# Shaping an antibody interface against a Sel1 repeat protein

The target is a Sel1 repeat family protein from Alphaproteobacteria: MSVAAAEMVGSADDLFRLGINFSVGRTGRADLVEAHKWFNLAAQRGSRSAILHREEIASELSAGEIARALRAAREWIATH

The starting binder is an antibody Fv: VH: EVQLVESGGGLVQPGGSLRLSCAASGFTFSRYFMTWVRQAPGKGLEWVSVIYDEEEIYYADSVKGRFTISRHNSKNTLFLQMNSLRAEDTAVYYCARLTDWLGIDVWGQGTTVTVSS VL: DIQMTQSPSSLSASVGDRVTITCRASQSITNFLNWYQQKPGKAPKLLIFATDTLQTGAPSRFSGSGSGTDFTLTISSLQPEDFATYYCQQNNNGLSFTFGQGTKLEIK

The two are predicted to dock like this:
Amino acid sequence: MSVAAAEMVGSADDLFRLGINFSVGRTGRADLVEAHKWFNLAAQRGSRSAILHREEIASELSAGEIARALRAAREWIATH
Amino acid sequence: EVQLVESGGGLVQPGGSLRLSCAASGFTFSRYFMTWVRQAPGKGLEWVSVIYDEEEIYYADSVKGRFTISRHNSKNTLFLQMNSLRAEDTAVYYCARLTDWLGIDVWGQGTTVTVSS
Amino acid sequence: DIQMTQSPSSLSASVGDRVTITCRASQSITNFLNWYQQKPGKAPKLLIFATDTLQTGAPSRFSGSGSGTDFTLTISSLQPEDFATYYCQQNNNGLSFTFGQGTKLEIK
Repeated sequence: MSVAAAEMVGSADDLFRLGINFSVGRTGRADLVEAHKWFNLAAQRGSRSAILHREEIASELSAGEIARALRAAREWIATH
Repeated sequence: EVQLVESGGGLVQPGGSLRLSCAASGFTFSRYFMTWVRQAPGKGLEWVSVIYDEEEIYYADSVKGRFTISRHNSKNTLFLQMNSLRAEDTAVYYCARLTDWLGIDVWGQGTTVTVSS
Repeated sequence: DIQMTQSPSSLSASVGDRVTITCRASQSITNFLNWYQQKPGKAPKLLIFATDTLQTGAPSRFSGSGSGTDFTLTISSLQPEDFATYYCQQNNNGLSFTFGQGTKLEIK
């Protein structure tokens, strides 16, 4: 699922699958900051699996990277 | 053992300044977000400021422009510089650690600031 | 500014009672709502984060629920050590943190 498609649909499952895709690099190179963002948004919409995955990838990120992911999630919420 | 120990509280006149310090131990300080929370005598909890990194800092409106949060990661120390102090800033000030779910999972024992004539 | 209003402000209850405390936000918030317990003369202690996730070490009699503007902390069977003041707290995705005014739970 693409970022554009997730933004249009926005279900917890759609956002979770986007997090998975970024965590494993399905759209190119893995991007754990993007994965954290999408797991965060999925969790906010009720995905329990996103809570666990977000916590797992957070252990591989710096405080600065987590701060950037939180900001990106806030910005996404503000425009959607 | 995870610990946060505040210092620097005291009695100060209105308009004065005070600098609080918080010594962290028992965890990798640079990996955690840090915050200050205060509690006036007999009152509830009030958030003061959070620092995510040097470029991402937020303040409560009540202290914006007067207080400055900072950290020194290599010395495991969090700071709060308080300027232009007012009577309503009188409180116990807690140094605190945030989880990535933005819950406060570790609190210091607090340091008391009293602003009076 | 997001305001958090707790209900009730104070409550008397007996050991063994089921207790419910509510927290209402002035606007819809995310599920990043937290609950804290504070005993006199001590720093607060995190009980629940992310609305319904029990903090490690917190007793299983505490549970949380809610979404949008309305959130609830429940104590299923009140114990003597549960007499304290309880605070909810929202974090606005890291931009600002607002506590409710607190609910004082007293022995009846």

The site is mostly helical, running from H36 to I77 and including loop residues L61 and S62. It mixes nonpolar side chains, such as I51 and L70, with the arginines R48, R54 and R74. Binder residues are marked HC (heavy chain) or LC (light chain) and numbered sequentially along each chain; unmarked residues belong to the target.

All structures here are computed, and every verdict on binding comes from prediction rather than measurement. Each trial modifies the incumbent, the best design so far, and is compared with it.

## The heavy chain loops

Trial 1 changes HC R to Y at position 31 and HC W to Y at position 101. The arginine hydrogen bonds to the L61 backbone, and the tryptophan lies against A43, I51 and R54. Predicted affinity decreases. The variant has no reliable docked structure, so its contacts are unknown, although tyrosine's smaller ring may cover the I51 patch less well.

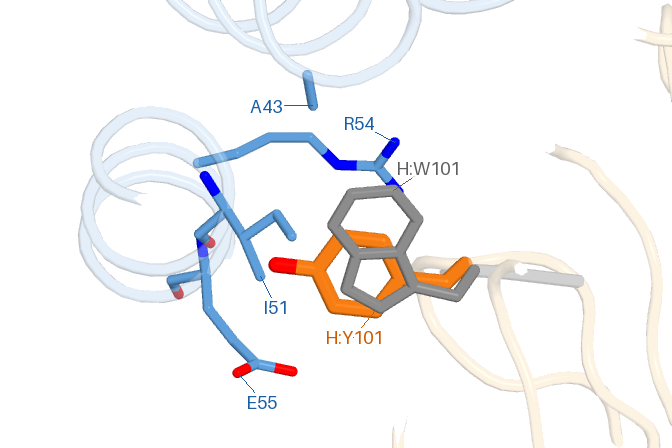
HC W to Y at position 101, overlaid on the incumbent's pose near A43, I51, R54 and E55, with old side chains gray, new ones orange and target residues blue. Throughout, dashed lines are the polar contacts of just the one model drawn; only those that persist from model to model count as bonds in the text.

Trial 2 combines HC R to L at position 31, HC Y to W at position 58 and LC N to Q at position 92. HC R31 bonds to the L61 backbone, HC Y58 hydrogen bonds to R74, and LC N92 grazes R74. The calculation disfavors the set and leaves its placement uncertain. Losing the tyrosine hydroxyl or arginine's hydrogen bond could contribute.

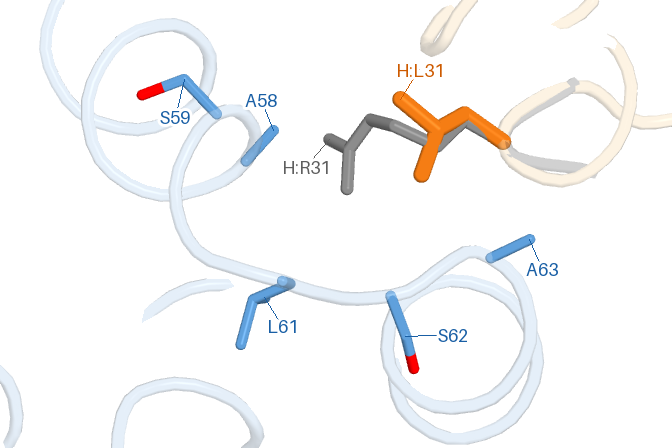
HC R to L at position 31, overlaid on the incumbent's pose beside A58, S59, L61, S62 and A63.

Trial 3 makes HC E to Q at position 56 and HC L to I at position 102. The glutamate forms a salt bridge with R74, while the leucine only brushes L70. Predicted affinity falls, and no dependable pose emerges. Glutamine keeps glutamate's shape but lacks its charge, a plausible cost beside arginines.

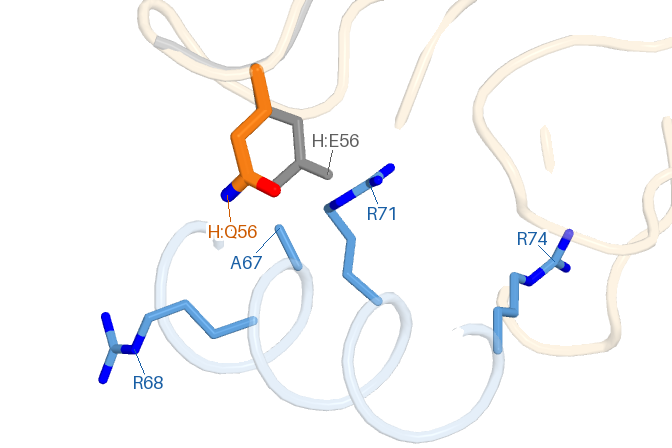
HC E to Q at position 56, with A67, R68, R71 and R74.

## The light chain beside R48 and I51

Trial 4 introduces LC N to K at position 31 and LC D to S at position 52. The asparagine hydrogen bonds to the A43 backbone, and the aspartate pairs with R48. This variant is disfavored by the calculation and cannot be placed with confidence. Both substitutions make the binder more positive near R48, which may be unwelcome.

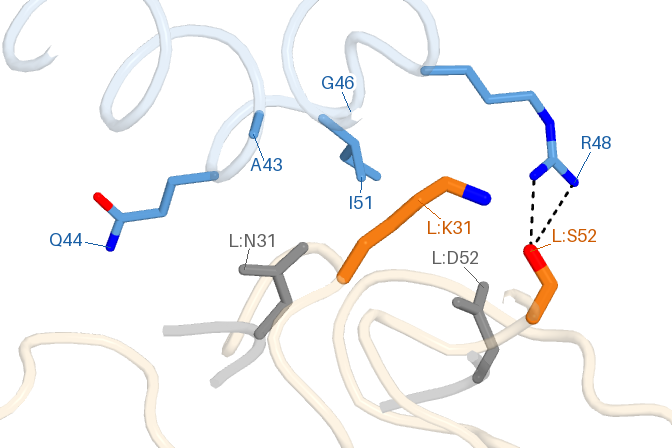
LC N to K at position 31 and D to S at position 52, with A43, Q44, G46, R48 and I51.

In trial 5, the substitutions are LC D to W at position 52 and LC N to Q at position 93. LC D52 makes the R48 salt bridge; LC N93 hydrogen bonds to Q44 and meets R74 through packing and a backbone hydrogen bond. Predicted affinity increases, and the variant becomes the incumbent.

LC W52 now rests on R48 and I51. LC Q93 keeps the R74 contacts but not the Q44 bond, while LC N31 gains a bond to the Q44 backbone. A broad ring covering both arginine and isoleucine may be worth more than an exposed salt bridge, though the two substitutions share the credit.

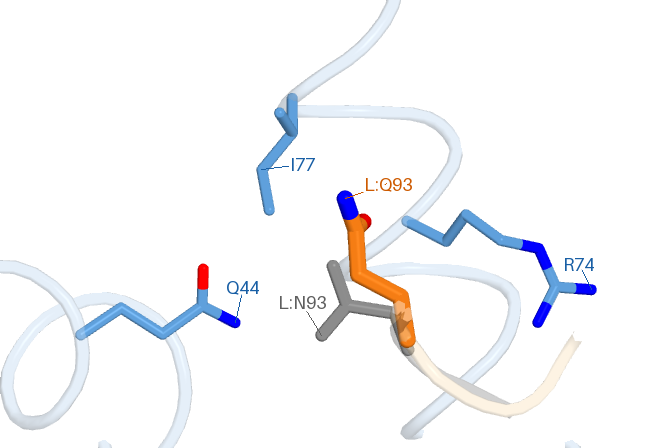
LC N to Q at position 93, with Q44, R74 and I77.

Trial 6 tests HC Y to D at position 52, LC A to S at position 50 and LC W to F at position 52. HC Y52 lightly touches A67, LC A50 lightly touches I51, and LC W52 covers R48 and I51. Predicted affinity drops sharply, with no trustworthy pose. A smaller ring and added polarity beside nonpolar residues are both possible causes.

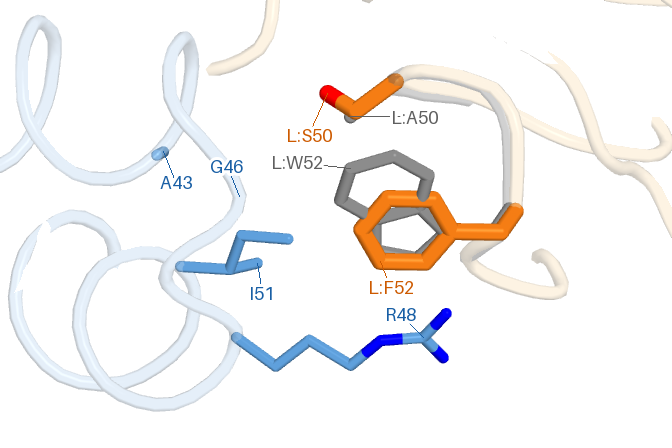
LC W to F at position 52 and A to S at position 50, overlaid on the incumbent's pose near A43, G46, R48 and I51.

## Contacts around Q44 and R74

Trial 7 pairs HC W to Y at position 101 with LC N to S at position 31. The tryptophan contacts A43, I51 and R54; the asparagine lies against Q44 and bonds to its backbone. The calculation strongly disfavors the pair, and docking is unresolved. HC Y101 has now appeared in two disfavored variants, suggesting that the larger ring matters, although serine may also be too short to reach Q44.

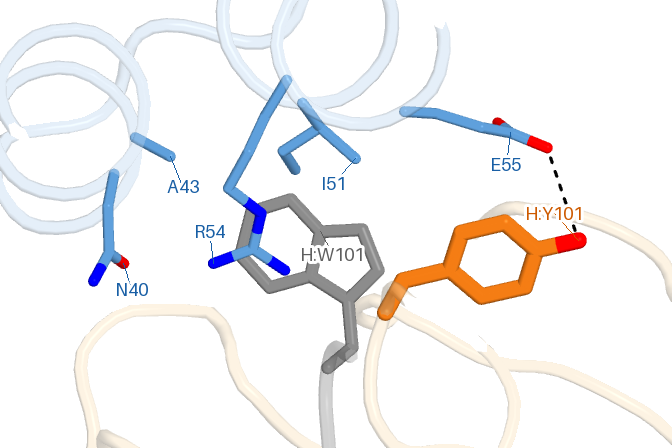
HC W to Y at position 101, with N40, A43, I51, R54 and E55.

Trial 8 changes HC R to D at position 31 and LC Q to V at position 93. HC R31 bonds to the L61 backbone, and LC Q93 has packing and a backbone hydrogen bond with R74. A large decrease in predicted affinity follows, without a reliable structure. Aspartate cannot donate arginine's hydrogen bond, and branched valine may fit poorly along R74.

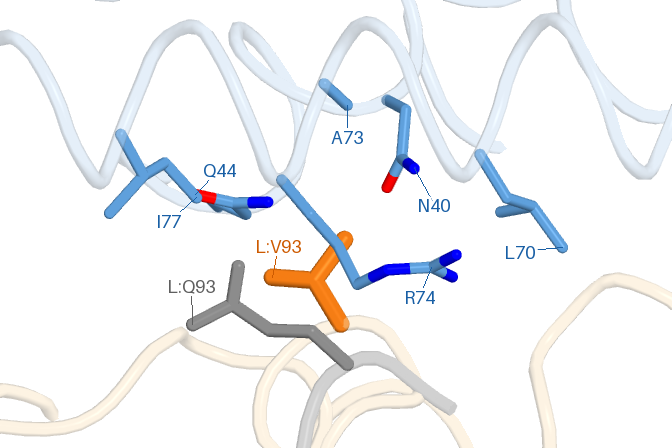
LC Q to V at position 93, with N40, Q44, L70, A73, R74 and I77.

Trial 9 makes HC Y to I at position 32 and LC L to M at position 95. The tyrosine grazes A63, and the leucine sits against R74. Predicted affinity is much lower, and the pose is uncertain. These modest original contacts do not explain so large a loss.

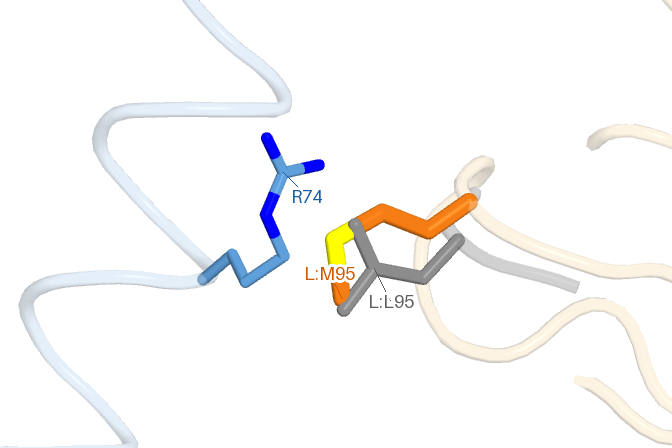
LC L to M at position 95, beside R74.

## The second loops and their neighbors

Trial 10 applies LC W to D at position 52 and LC T to S at position 53. The tryptophan covers R48 and I51, and the threonine skims I51. Predicted affinity decreases. The R48 salt bridge returns and LC S53 still skims I51, but the ring's packing and the LC N31 bond to the Q44 backbone disappear. Since the accompanying substitution is conservative, this supports the inference that tryptophan suits LC position 52 better than aspartate.

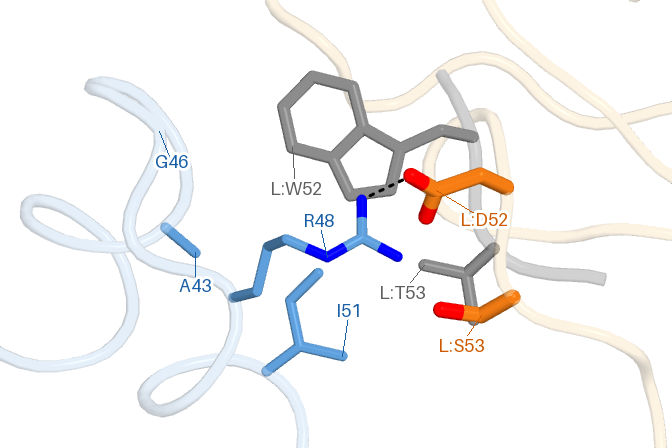
LC W to D at position 52 and T to S at position 53, with A43, G46, R48 and I51.

Trial 11 combines HC F to Y at position 33 with HC D to K at position 53. The phenylalanine nestles against A63, I66, A67 and L70; the aspartate has no persistent target contact. The variant is heavily disfavored by the calculation and lacks a credible pose. The added hydroxyl may suit that nonpolar patch poorly, or lysine may be repelled by R71.

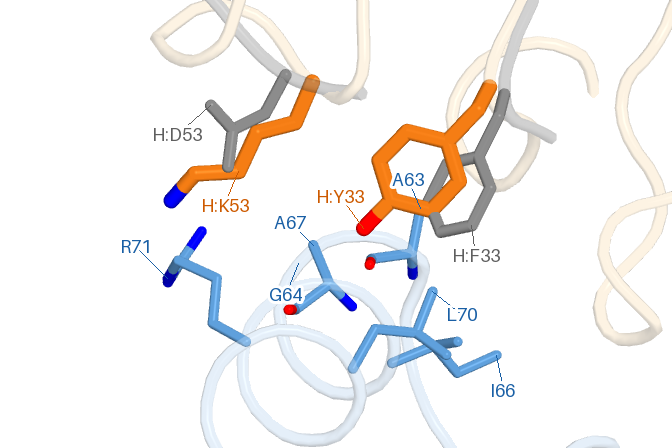
HC F to Y at position 33 and D to K at position 53, overlaid on the incumbent's pose near A63, G64, I66, A67, L70 and R71.

Trial 12 introduces HC Y to M at position 52 and LC F to D at position 32. The tyrosine just reaches A67, while the phenylalanine packs against N40 and Q44. The calculation favors this pair, and both substitutions enter the incumbent.

HC M52 packs against A67, but LC D32 makes no lasting contact. Elsewhere, HC R31 bonds to the S59 backbone, HC D53 meets G64 and HC E56 meets A67. The gain may come from the heavy chain settling closer to the target, though either substitution could allow that.

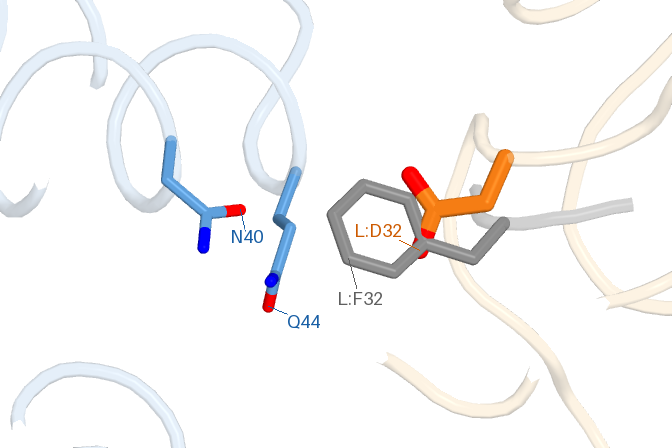
LC F to D at position 32, with N40 and Q44.

## The A63 edge and the Q44 flank

Trial 13 makes HC R to S at position 31, HC F to P at position 33 and LC T to N at position 30. HC R31 bonds to the S59 backbone, HC F33 covers A63, I66, A67 and L70, and LC T30 rests on Q44. Predicted affinity decreases steeply. HC S31 only brushes S62 and A63, and HC P33 packs on A63 alone. LC N30 adds a hydrogen bond to Q44, which apparently does not offset the lost heavy chain contacts.

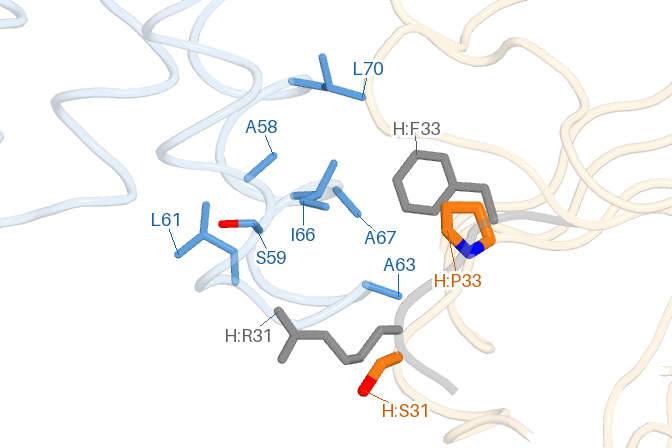
HC F to P at position 33 and R to S at position 31, with A58, S59, L61, A63, I66, A67 and L70.

Trial 14 again takes HC R to S at position 31 and HC F to P at position 33, now with HC M to Y at position 52. The arginine and phenylalanine start with the same contacts, and the methionine lies on A67. Predicted affinity increases, making this the incumbent.

HC S31 lightly contacts L61, S62, A63 and I66, and HC P33 sits on A63. HC Y52 packs against both A67 and L70, and HC S30 gains a backbone-to-backbone hydrogen bond with A63. The small residues probably let the loop approach while tyrosine covers surface that phenylalanine vacates. Their value thus seems to depend on context, although this variant also differs from trial 13 in retaining LC T30.

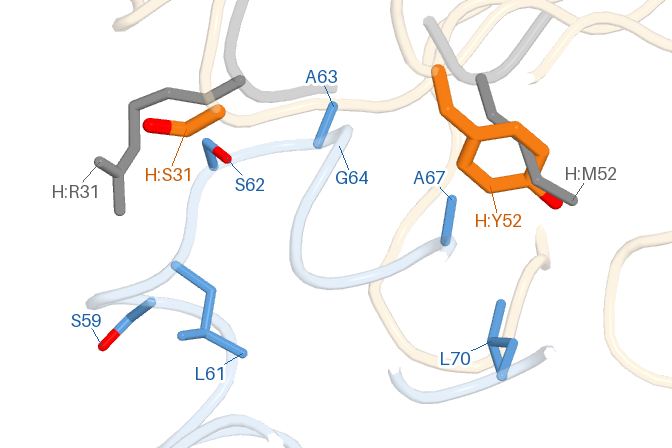
HC M to Y at position 52 and R to S at position 31, with S59, L61, S62, A63, G64, A67 and L70.

Trial 15 tests HC Y to N at position 58, LC T to V at position 30 and LC A to G at position 50. HC Y58 grazes R74, LC T30 lies against Q44, and LC A50 packs on I51. The calculation strongly disfavors the combination. LC V30 still meets Q44, but HC N58 and LC G50 hold no steady contact. Also lost are the contacts of HC P33 with A63, LC N31 with Q44 and LC F49 with E55, suggesting that the whole interface loosens.

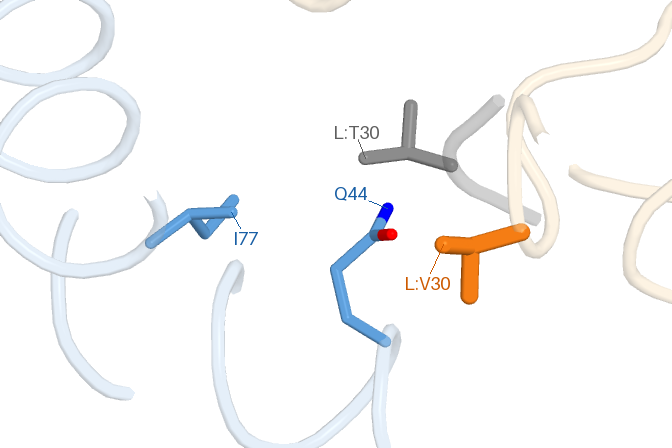
LC T to V at position 30, with Q44 and I77.

## What this target wants from a binder

The best design comes from trial 14: VH: EVQLVESGGGLVQPGGSLRLSCAASGFTFSSYPMTWVRQAPGKGLEWVSVIYDEEEIYYADSVKGRFTISRHNSKNTLFLQMNSLRAEDTAVYYCARLTDWLGIDVWGQGTTVTVSS VL: DIQMTQSPSSLSASVGDRVTITCRASQSITNDLNWYQQKPGKAPKLLIFATWTLQTGAPSRFSGSGSGTDFTLTISSLQPEDFATYYCQQNNQGLSFTFGQGTKLEIK

It differs from the start by HC S31 and P33 and LC D32, W52 and Q93. Its predicted affinity is much higher, and its interface is modelled with confidence.

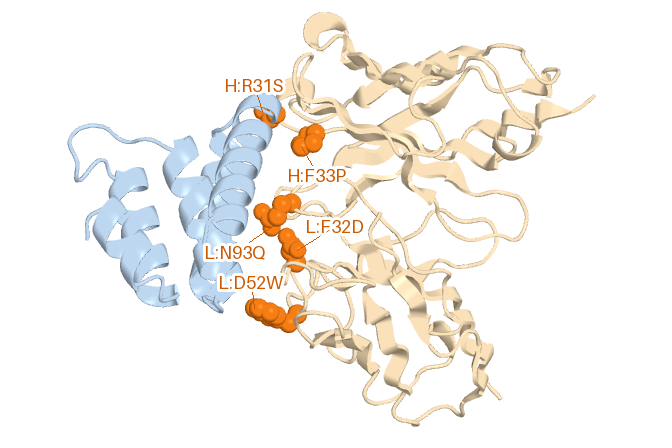
The final complex, with the target pale blue, the binder pale orange and side chains that differ from the start as orange spheres.

The predictions favor large aromatic side chains around I51: HC W101 across A43, I51, R54 and E55, and LC W52 across R48 and I51, with LC A50 alongside. They favor covering A67 and L70 with a ring, supplied here by HC Y52 in company with small HC S31 and P33 beside A63.

The favored design also places acids at two arginines, HC D100 at R54 (a position never varied) and HC E56 at R71. Amides serve the polar flank, with LC N31 bonding to Q44 and LC Q93 to N40, while LC Q93 and L95 pack against R74.

The calculations argue against shrinking either tryptophan, adding lysine near the target's arginines, trimming the contacts at I51, or leaving L70 uncovered. Because substitutions always came in groups, these preferences are inferences from combinations.